Mutating an antibody Fv against a HicB-like antitoxin

The target is a Chloroflexota protein containing a HicB-like antitoxin domain.

Target sequence: MSKLVIPVEIEPLEEGGYLAACDAIQGCHAEGETVAEALENLEDVARILLELRREDGLPFPENLQPLEPGAVIKAQLVVTVAE

Starting antibody Fv: VH: EVQLVESGGGLVQPGGSLRLSCAASGFTFSDFIMNWVRQAPGKGLEWVGEIFNRKGVTTTHYAESVKGRFTISRDDSKNSLYLQMNSLKTEDTAVYYCARGVPVLGVRGVYRGPFDPWGQGTTVTVSS VL: DIVMTQTPLSLSVTPGQPASISCKSSQSVQDSSGFNILNWVLQKPGQSPQRLIYEASLRASGVPDRFSGSGSGTDFTLKISRVEAEDVGVYYCMQGYSPVTFGQGTKLEIK

Co-folded model of the target and the binder:
């Protein structure tokens, strides 16, 4: 099995919740009530869309990176604190 | 290579029952929303219903015209989708297609993505 | 149920000329993130339906760039910039909220 690192942007929604998206993959977006849920949903959508590209005989987008030994994945979290 | 093949169509009298099958191959069946769509002779497309298994939860939805009479099920270990049709009416006469749906994962639930592929269809005729 | 209304229901086009098909929904098909859950489907004569456009404007794999989709909310348009003989068939818009509903179809013919 191969593992790929995809670039993700996350934005909060006015109605609540979060939108996660990967612009490198056409149509790759998902929502969640929390950042963690949005990322989990996006992972599923990204995997499905890449499998569909493979079905069509298309190359994966070039800005996807294989997960290399010793790689560091940097992330940010949203933390709610009392005012 | 990616294929959906419907079977089980035939001639049945009003009030009868029929079970359709859809055999899938060439893709990870469990990842997708599976749909039944029908087309009456000379008419447009009508969605019948859908089934999705995600994170141990099965959800189904049906068109009002078939609710209570039709039951959609799937067996992910056999890459198979089923439509159990009971209390059939002449209005149910149609070509029945299975179709793979790409899930759209939203805050308020799973939205339907585009359907691709579609099977070749199987014909159900409900006639006295 | 969201009612999808297509116009025209029939279209006859000289090869090489543009075609335009309208699809209007009885309520918005835009989700909370601003994406339109709206698809276009083509059924060529004697064939099963096939995917054409998703999210109102994104072309499916293998769809020529002469096909374009546009619109938002309740009003959507499919355009074919230069109609070819292979484009004949019935075009349906489809919204993806449950229950899924289709427009009535627009039959495209070559004159």
């Amino acid at each position: 099995m191969s593992k790929l690192v995809i670039p993700v942007e996350i934005e909060p929604l006015e109605e609540g919740g979060y939108l996660a998206a990967c612009d490198a993959i056409q149509g790759c977006h998902a929502e969640g009530e929390t950042v963690a849920e949005a990322l989990e949903n996006l992972e599923d959508v990204a995997r499905i869309l890449l499998e569909l590209r493979r079905e069509d005989g298309l190359p994966f987008p070039e800005n996807l990176q294989p997960l290399e030994p010793g790689a560091v994945i940097k992330a940010q979290l949203v933390v709610t604190v009392a005012e | 290579e990616v294929q959906l093949v419907e079977s089980g169509g035939g001639l049945v009298q009003p009030g009868g029952s029929l079970r359709l099958s859809c055999a899938a191959s060439g893709f990870t069946f469990s990842d997708f929303i599976m749909n039944w769509v029908r087309q009456a002779p000379g008419k447009g497309l009508e969605w019948v219903g859908e089934i999705f298994n995600r994170k141990g939860v099965t959800t189904t939805h049906y068109a009002e015209s078939v609710k209570g009479r039709f039951t959609i099920s799937r067996d992910d270990s056999k890459n198979s989708l089923y439509l159990q049709m009971n209390s059939l009416k002449t209005e149910d006469t149609a070509v029945y297609y299975c179709a793979r749906g790409v899930p759209v994962l939203g805050v308020r639930g799973v939205y339907r993505g585009p359907f691709d592929p579609w099977g070749q269809g199987t014909t159900v005729t409900v006639s006295s | 149920d969201i009612v999808m209304t297509q116009t025209p229901l029939s279209l006859s086009v000289t090869p090489g000329q543009p075609a335009s098909i309208s699809c209007k929904s009885s309520q918005s098909v835009q989700d909370s993130s601003g994406f339109n859950i709206l698809n276009w489907v083509l059924q060529k004569p004697g064939q099963s339906p096939q995917r054409l456009i998703y999210e109102a404007s994104l072309r499916a794999s293998g769809v020529p760039d002469r096909f374009s989709g546009s619109g938002s909310g309740t009003d959507f348009t499919l355009k074919i910039s230069r109609v070819e003989a292979e484009d004949v068939g019935v075009y349906y818009c489809m919204q993806g909220y449950s229950p899924v509903t289709f427009g009535q179809g627009t039959k495209l013919e070559i004159k």

The site spans a helical face, where V45, I48 and L52 lie among mostly acidic residues, and neighbouring strands carrying L19, H29 and E31.

Binder residues take the prefix H: for the heavy chain or L: for the light, and target residues have none. Numbering is sequential along each chain. Each round is compared with the baseline, the best design so far. Every structure, and every gain, loss or tie, is a computational estimate rather than a measurement.

1. Q: What does H:F32L/L:E55Y do to the binder's affinity for the target? A: It lowers predicted affinity sharply, and the baseline stays. In CDR-H1, H:F32 rests against I48 and L52, whereas the smaller leucine only grazes I48. In CDR-L2, tyrosine lies against G27 and H29 but lacks the hydrogen bond that L:E55 makes to H29. The bond from L:Y54 to Q26 also goes. Either mutation could be responsible.

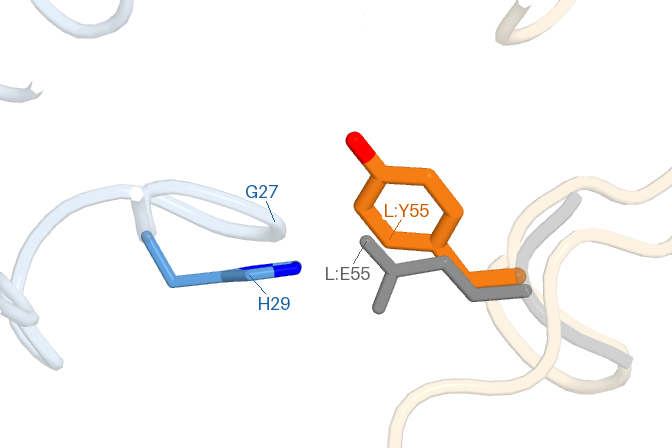
L:E55Y beside G27 and H29, with the old side chain gray, the new one orange and target residues blue. In every panel, a dashed line is a polar contact in that particular model; a bond that most other predictions lack is treated as absent in the text.

2. Q: How does the H:L105F variant fare against the target compared with the baseline? A: It is predicted to fare better and becomes the baseline. This CDR-H3 residue keeps its backbone hydrogen bond to E31 and its packing against N41 and V45, and in this model the ring also reaches D44. A larger hydrophobic side chain probably fills the space between strand and helix more fully.

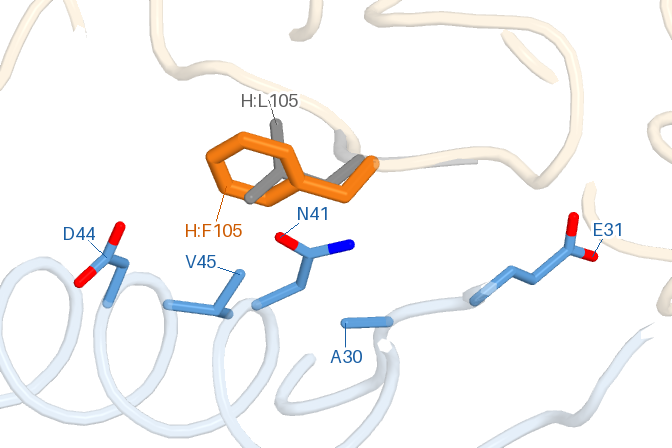
H:L105F with target residues A30, E31, N41, D44 and V45.

3. Q: Is complex formation favoured or disfavoured by L:D31L? A: Favoured, by prediction, and the mutation is carried forward. The CDR-L1 aspartate holds a negative charge near the target's E31, while leucine packs against that glutamate. Relief of repulsion is the likely benefit. Nearby, L:S33 gains packing against E31 as L:S32 loses its hydrogen bond to it.

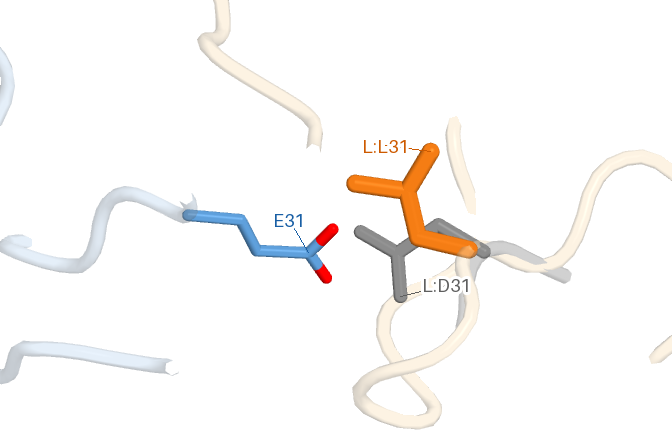
L:D31L beside the target's E31.

4. Q: What does H:R100S/L:F35L do to affinity? A: Computed affinity falls steeply, so neither is kept. Serine in CDR-H3 gives up the salt bridge from H:R100 to E55. Leucine in CDR-L1 retains the phenylalanine's contact with H29 but misses L19, and L:S33 loses its packing and its backbone bond to E31. Both chains lose contacts, so the cost cannot be assigned to one mutation.

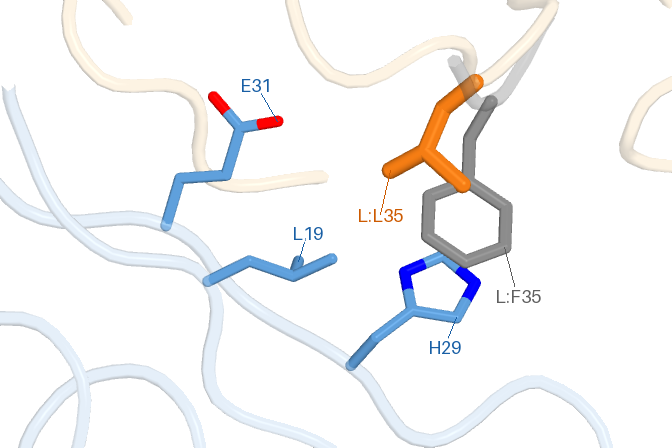
L:F35L with target residues L19, H29 and E31.

5. Q: How does H:F27E/L:S33W compare with the baseline? A: It is predicted to fare far worse and is set aside. H:F27 in CDR-H1 only brushes E51 and E55, and glutamate makes no lasting contact there. Tryptophan keeps the contact of L:S33 with L19 but loses its packing and hydrogen bonds to E31, although L:S32 regains a bond. Excess bulk, added charge near an acidic helix, or both may be to blame.

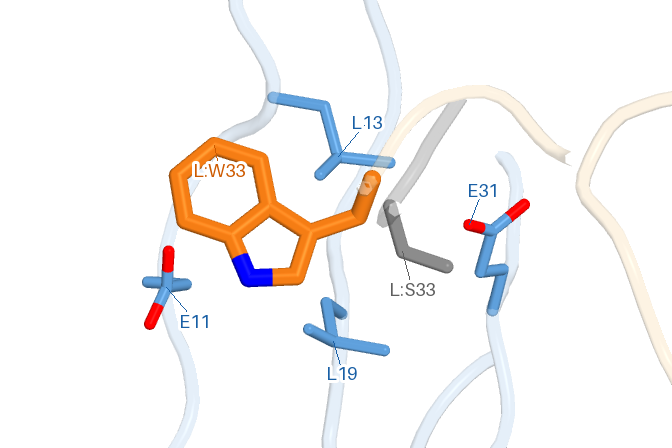
L:S33W with target residues E11, L13, L19 and E31.

6. Q: Does H:F105V/L:S32K favour or disfavour the complex? A: It strongly disfavours the modelled complex, and the baseline stands. Valine preserves the backbone bond to E31 and the contact with N41 but falls short of V45. In CDR-L1, serine skims L13, E15 and E31, and lysine skims only E15. The lost hydrophobic contact is a plausible cause, though this pair cannot establish it.

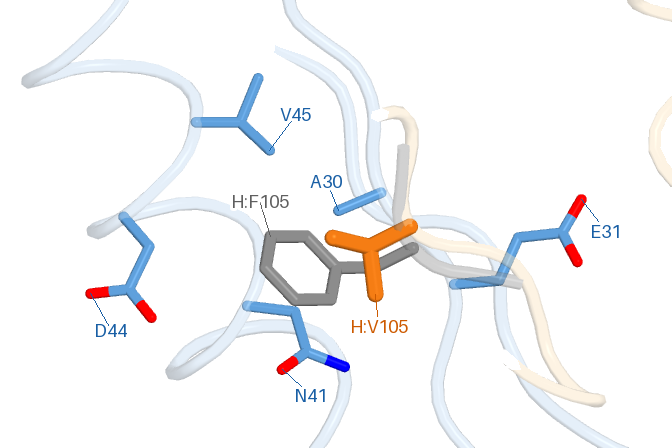
H:F105V with target residues A30, E31, N41, D44 and V45.

7. Q: What does L:S33G do to affinity? A: Nothing meaningful; predicted affinity holds steady and serine stays. Glycine loses the packing against L19 and E31 and the side-chain hydrogen bond, yet keeps the backbone bond to E31. Meanwhile CDR-H3 picks up contacts with G17 and E33. These may compensate, or the backbone bond may be what matters most here.

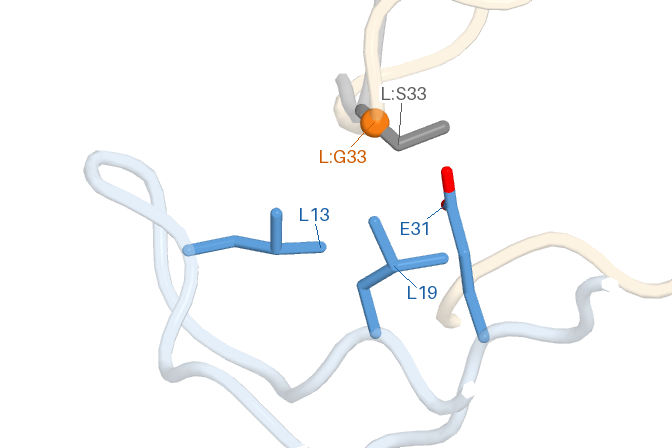
L:S33G with target residues L13, L19 and E31.

8. Q: How does L:F35H/L:R59S fare beside the baseline? A: About equally, by prediction, so it is not adopted. Histidine keeps the contact with H29 and loses L19, while position L:59 in CDR-L2 hardly meets Q26 with either side chain. The L19 contact thus looks dispensable, which casts suspicion on H:R100S in round 4 without isolating it.

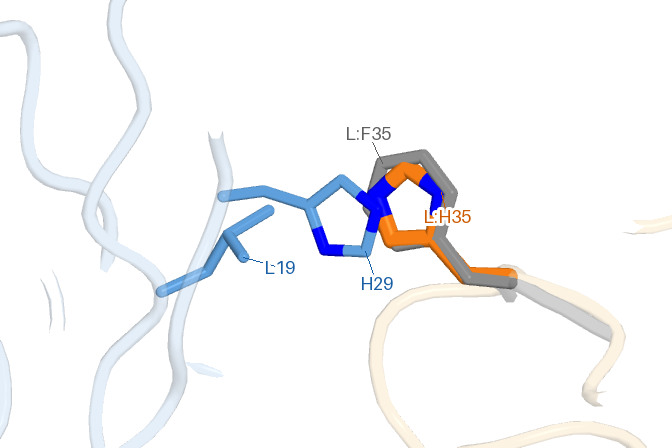
L:F35H with target residues L19 and H29.

9. Q: Is complex formation favoured or disfavoured by L:E55R? A: Disfavoured in the calculation, so glutamate remains. Arginine, like glutamate, packs against H29 and hydrogen-bonds to it, and it adds a bond to the backbone of G27. These contacts do not explain the decline.

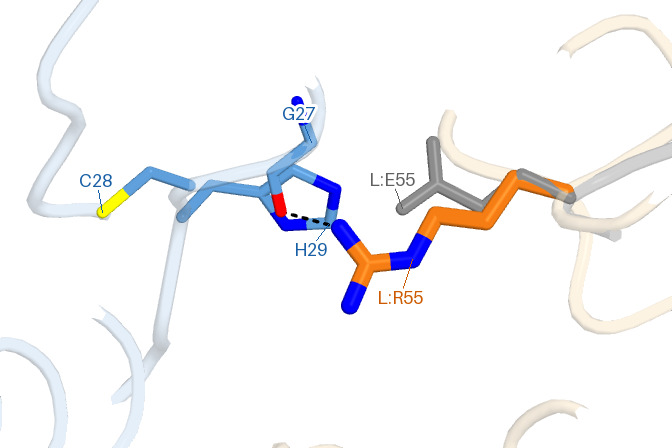
L:E55R with target residues G27, C28 and H29.

10. Q: What does H:F105A do to affinity? A: It greatly lowers expected affinity, and phenylalanine is retained. Alanine keeps the backbone bond to E31 and still meets N41, but loses V45, and H:K55 stops packing against E40. Valine shows the same pattern in round 6. Here the mutation stands alone, supporting the inference that this position needs enough hydrophobic bulk to reach V45.

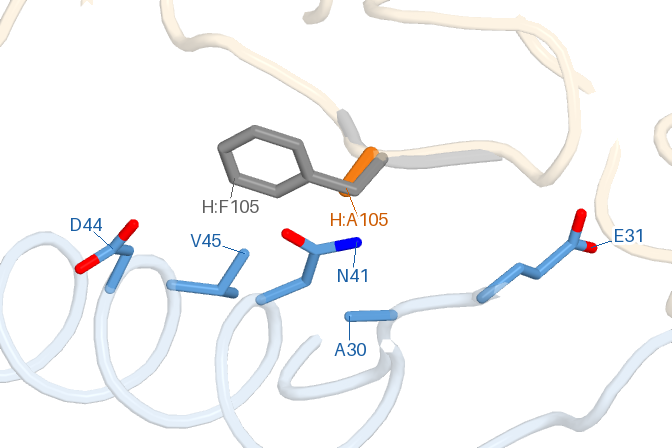
H:F105A with target residues A30, E31, N41, D44 and V45.

11. Q: How does the H:D31S variant fare against the target? A: It is predicted to match the baseline, which stays. In CDR-H1, serine exchanges the salt bridge to R47 for a hydrogen bond and still lies against I48. It also removes a negative charge near E51, so lost attraction and relieved repulsion may cancel.

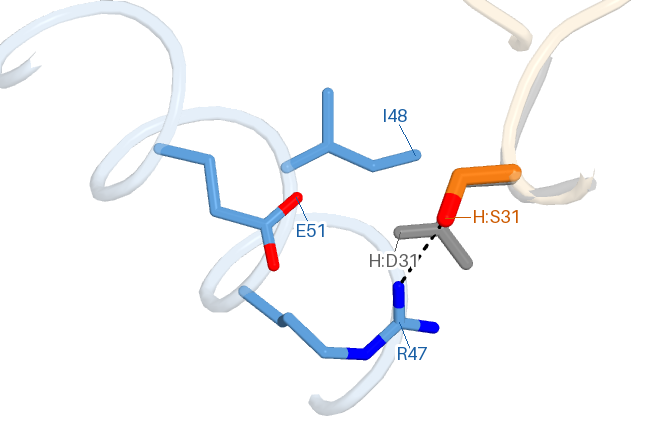
H:D31S with target residues R47, I48 and E51.

12. Q: Does L:S32V favour or disfavour the complex? A: Neither; modelled formation is unaffected, and serine is kept. Valine turns glancing contacts with L13, E15 and E31 into packing against L13. That small hydrophobic contact apparently adds little.

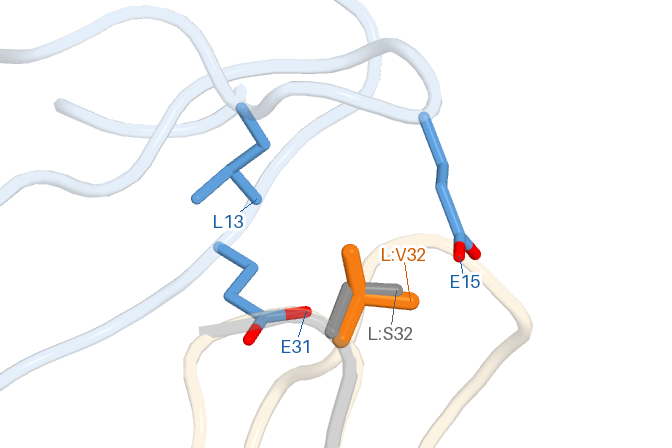
L:S32V with target residues L13, E15 and E31.

13. Q: What does H:D31T do to affinity? A: Predicted affinity is about the same, leaving the baseline in place. Threonine maintains contact with I48 but has neither the salt bridge to R47 nor the like charge near E51. Together with serine, it suggests that aspartate's charge brings little net benefit.

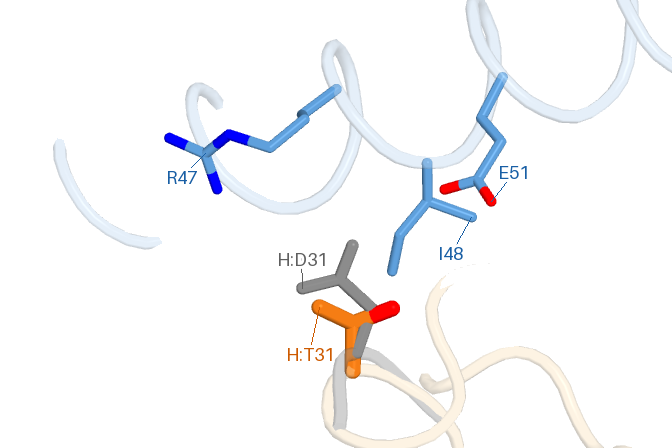
H:D31T with target residues R47, I48 and E51.

14. Q: How does H:G101A/H:R112P compare with the baseline? A: It is predicted to fare better, and both mutations are carried forward. Neither CDR-H3 position makes lasting contact with the target, before or after. Elsewhere, H:V102 now meets I48, H:F105 reaches A30, and L:S32 gains a backbone hydrogen bond with E31. Alanine and proline both restrict backbone motion and may steady the loop, though their separate contributions are unknown.

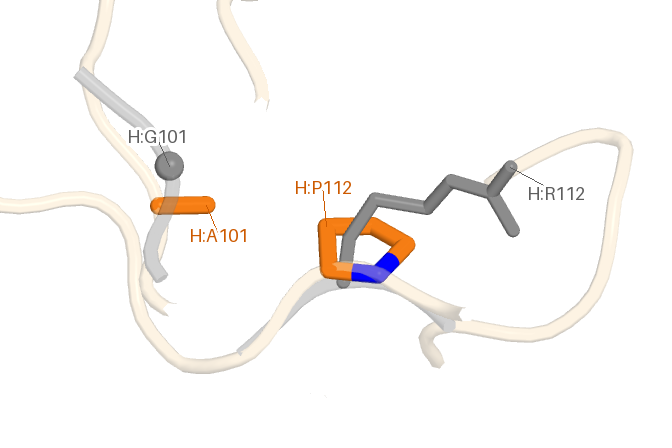
H:G101A and H:R112P, with no target residue close enough to be drawn.

15. Q: Is complex formation favoured or disfavoured by H:T28D? A: Neither, by prediction, and threonine remains. This CDR-H1 residue only grazes E51, and aspartate places a like charge beside it. Any repulsion seems small, perhaps because water screens it at the edge of the interface.

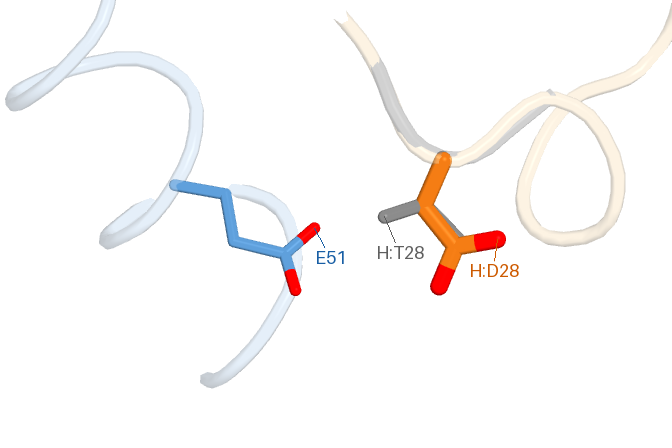
H:T28D beside the target's E51.

16. Q: What does H:K55S do to affinity? A: Computed affinity holds steady, and the baseline is unchanged. The CDR-H2 lysine lies against E40 and forms a salt bridge with it, and serine does neither. An exposed ion pair may barely repay the cost of shedding water and immobilising a long side chain.

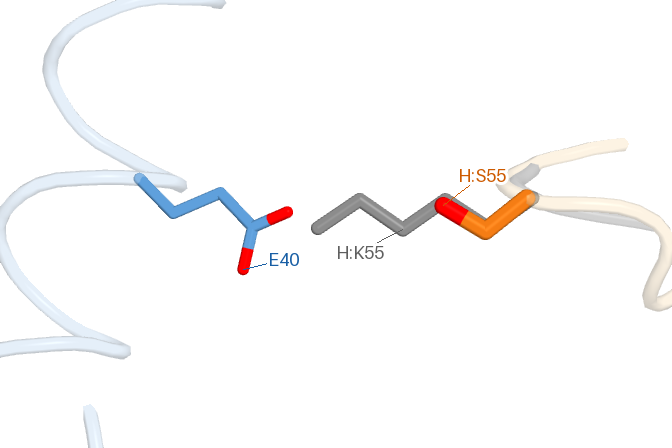
H:K55S beside the target's E40.

The best design of the series is the round 14 variant, H:G101A/H:L105F/H:R112P/L:D31L. It is predicted to bind far better than the start, and its interface is modelled with confidence.

Final sequence: VH: EVQLVESGGGLVQPGGSLRLSCAASGFTFSDFIMNWVRQAPGKGLEWVGEIFNRKGVTTTHYAESVKGRFTISRDDSKNSLYLQMNSLKTEDTAVYYCARAVPVFGVRGVYPGPFDPWGQGTTVTVSS VL: DIVMTQTPLSLSVTPGQPASISCKSSQSVQLSSGFNILNWVLQKPGQSPQRLIYEASLRASGVPDRFSGSGSGTDFTLKISRVEAEDVGVYYCMQGYSPVTFGQGTKLEIK

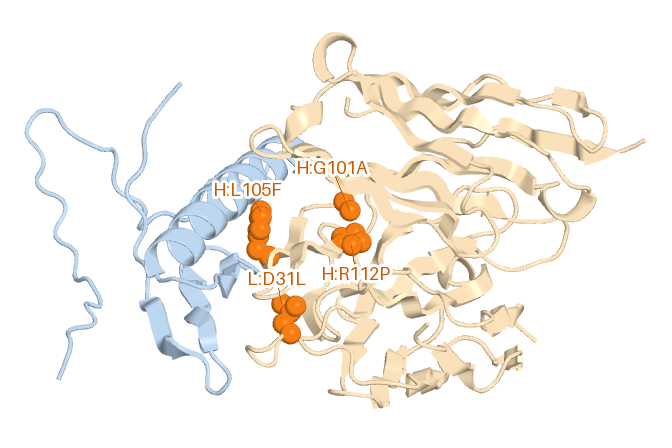
The whole final complex, with the target pale blue, the binder pale orange and side chains that differ from the start as orange spheres.

What, then, does this target want from a binder? The predictions favour a large hydrophobic residue at H:105, reaching V45 while its backbone bonds to E31, and phenylalanine is the best of those tried. They prefer leucine to aspartate at L:31, beside the target's E31, and they favour H:A101 with H:P112, probably for loop shape.

They also support keeping aromatic H:F32 against I48 and L52, positive H:R100 opposite E55, and a small residue at L:33, although the losses behind this advice all come from paired mutations. Beside H29, glutamate at L:55 is preferred to arginine. Salt bridges from H:R54 to D44 and L:R51 to D56 appear in the final model but are untested.

Positions H:28, H:31, H:55 and L:32 tolerate the single mutations tried. The changes to avoid, on these predictions, are shrinking H:105, restoring aspartate at L:31, placing arginine at L:55 and, less certainly, trimming H:F32 or H:R100 or crowding L:33.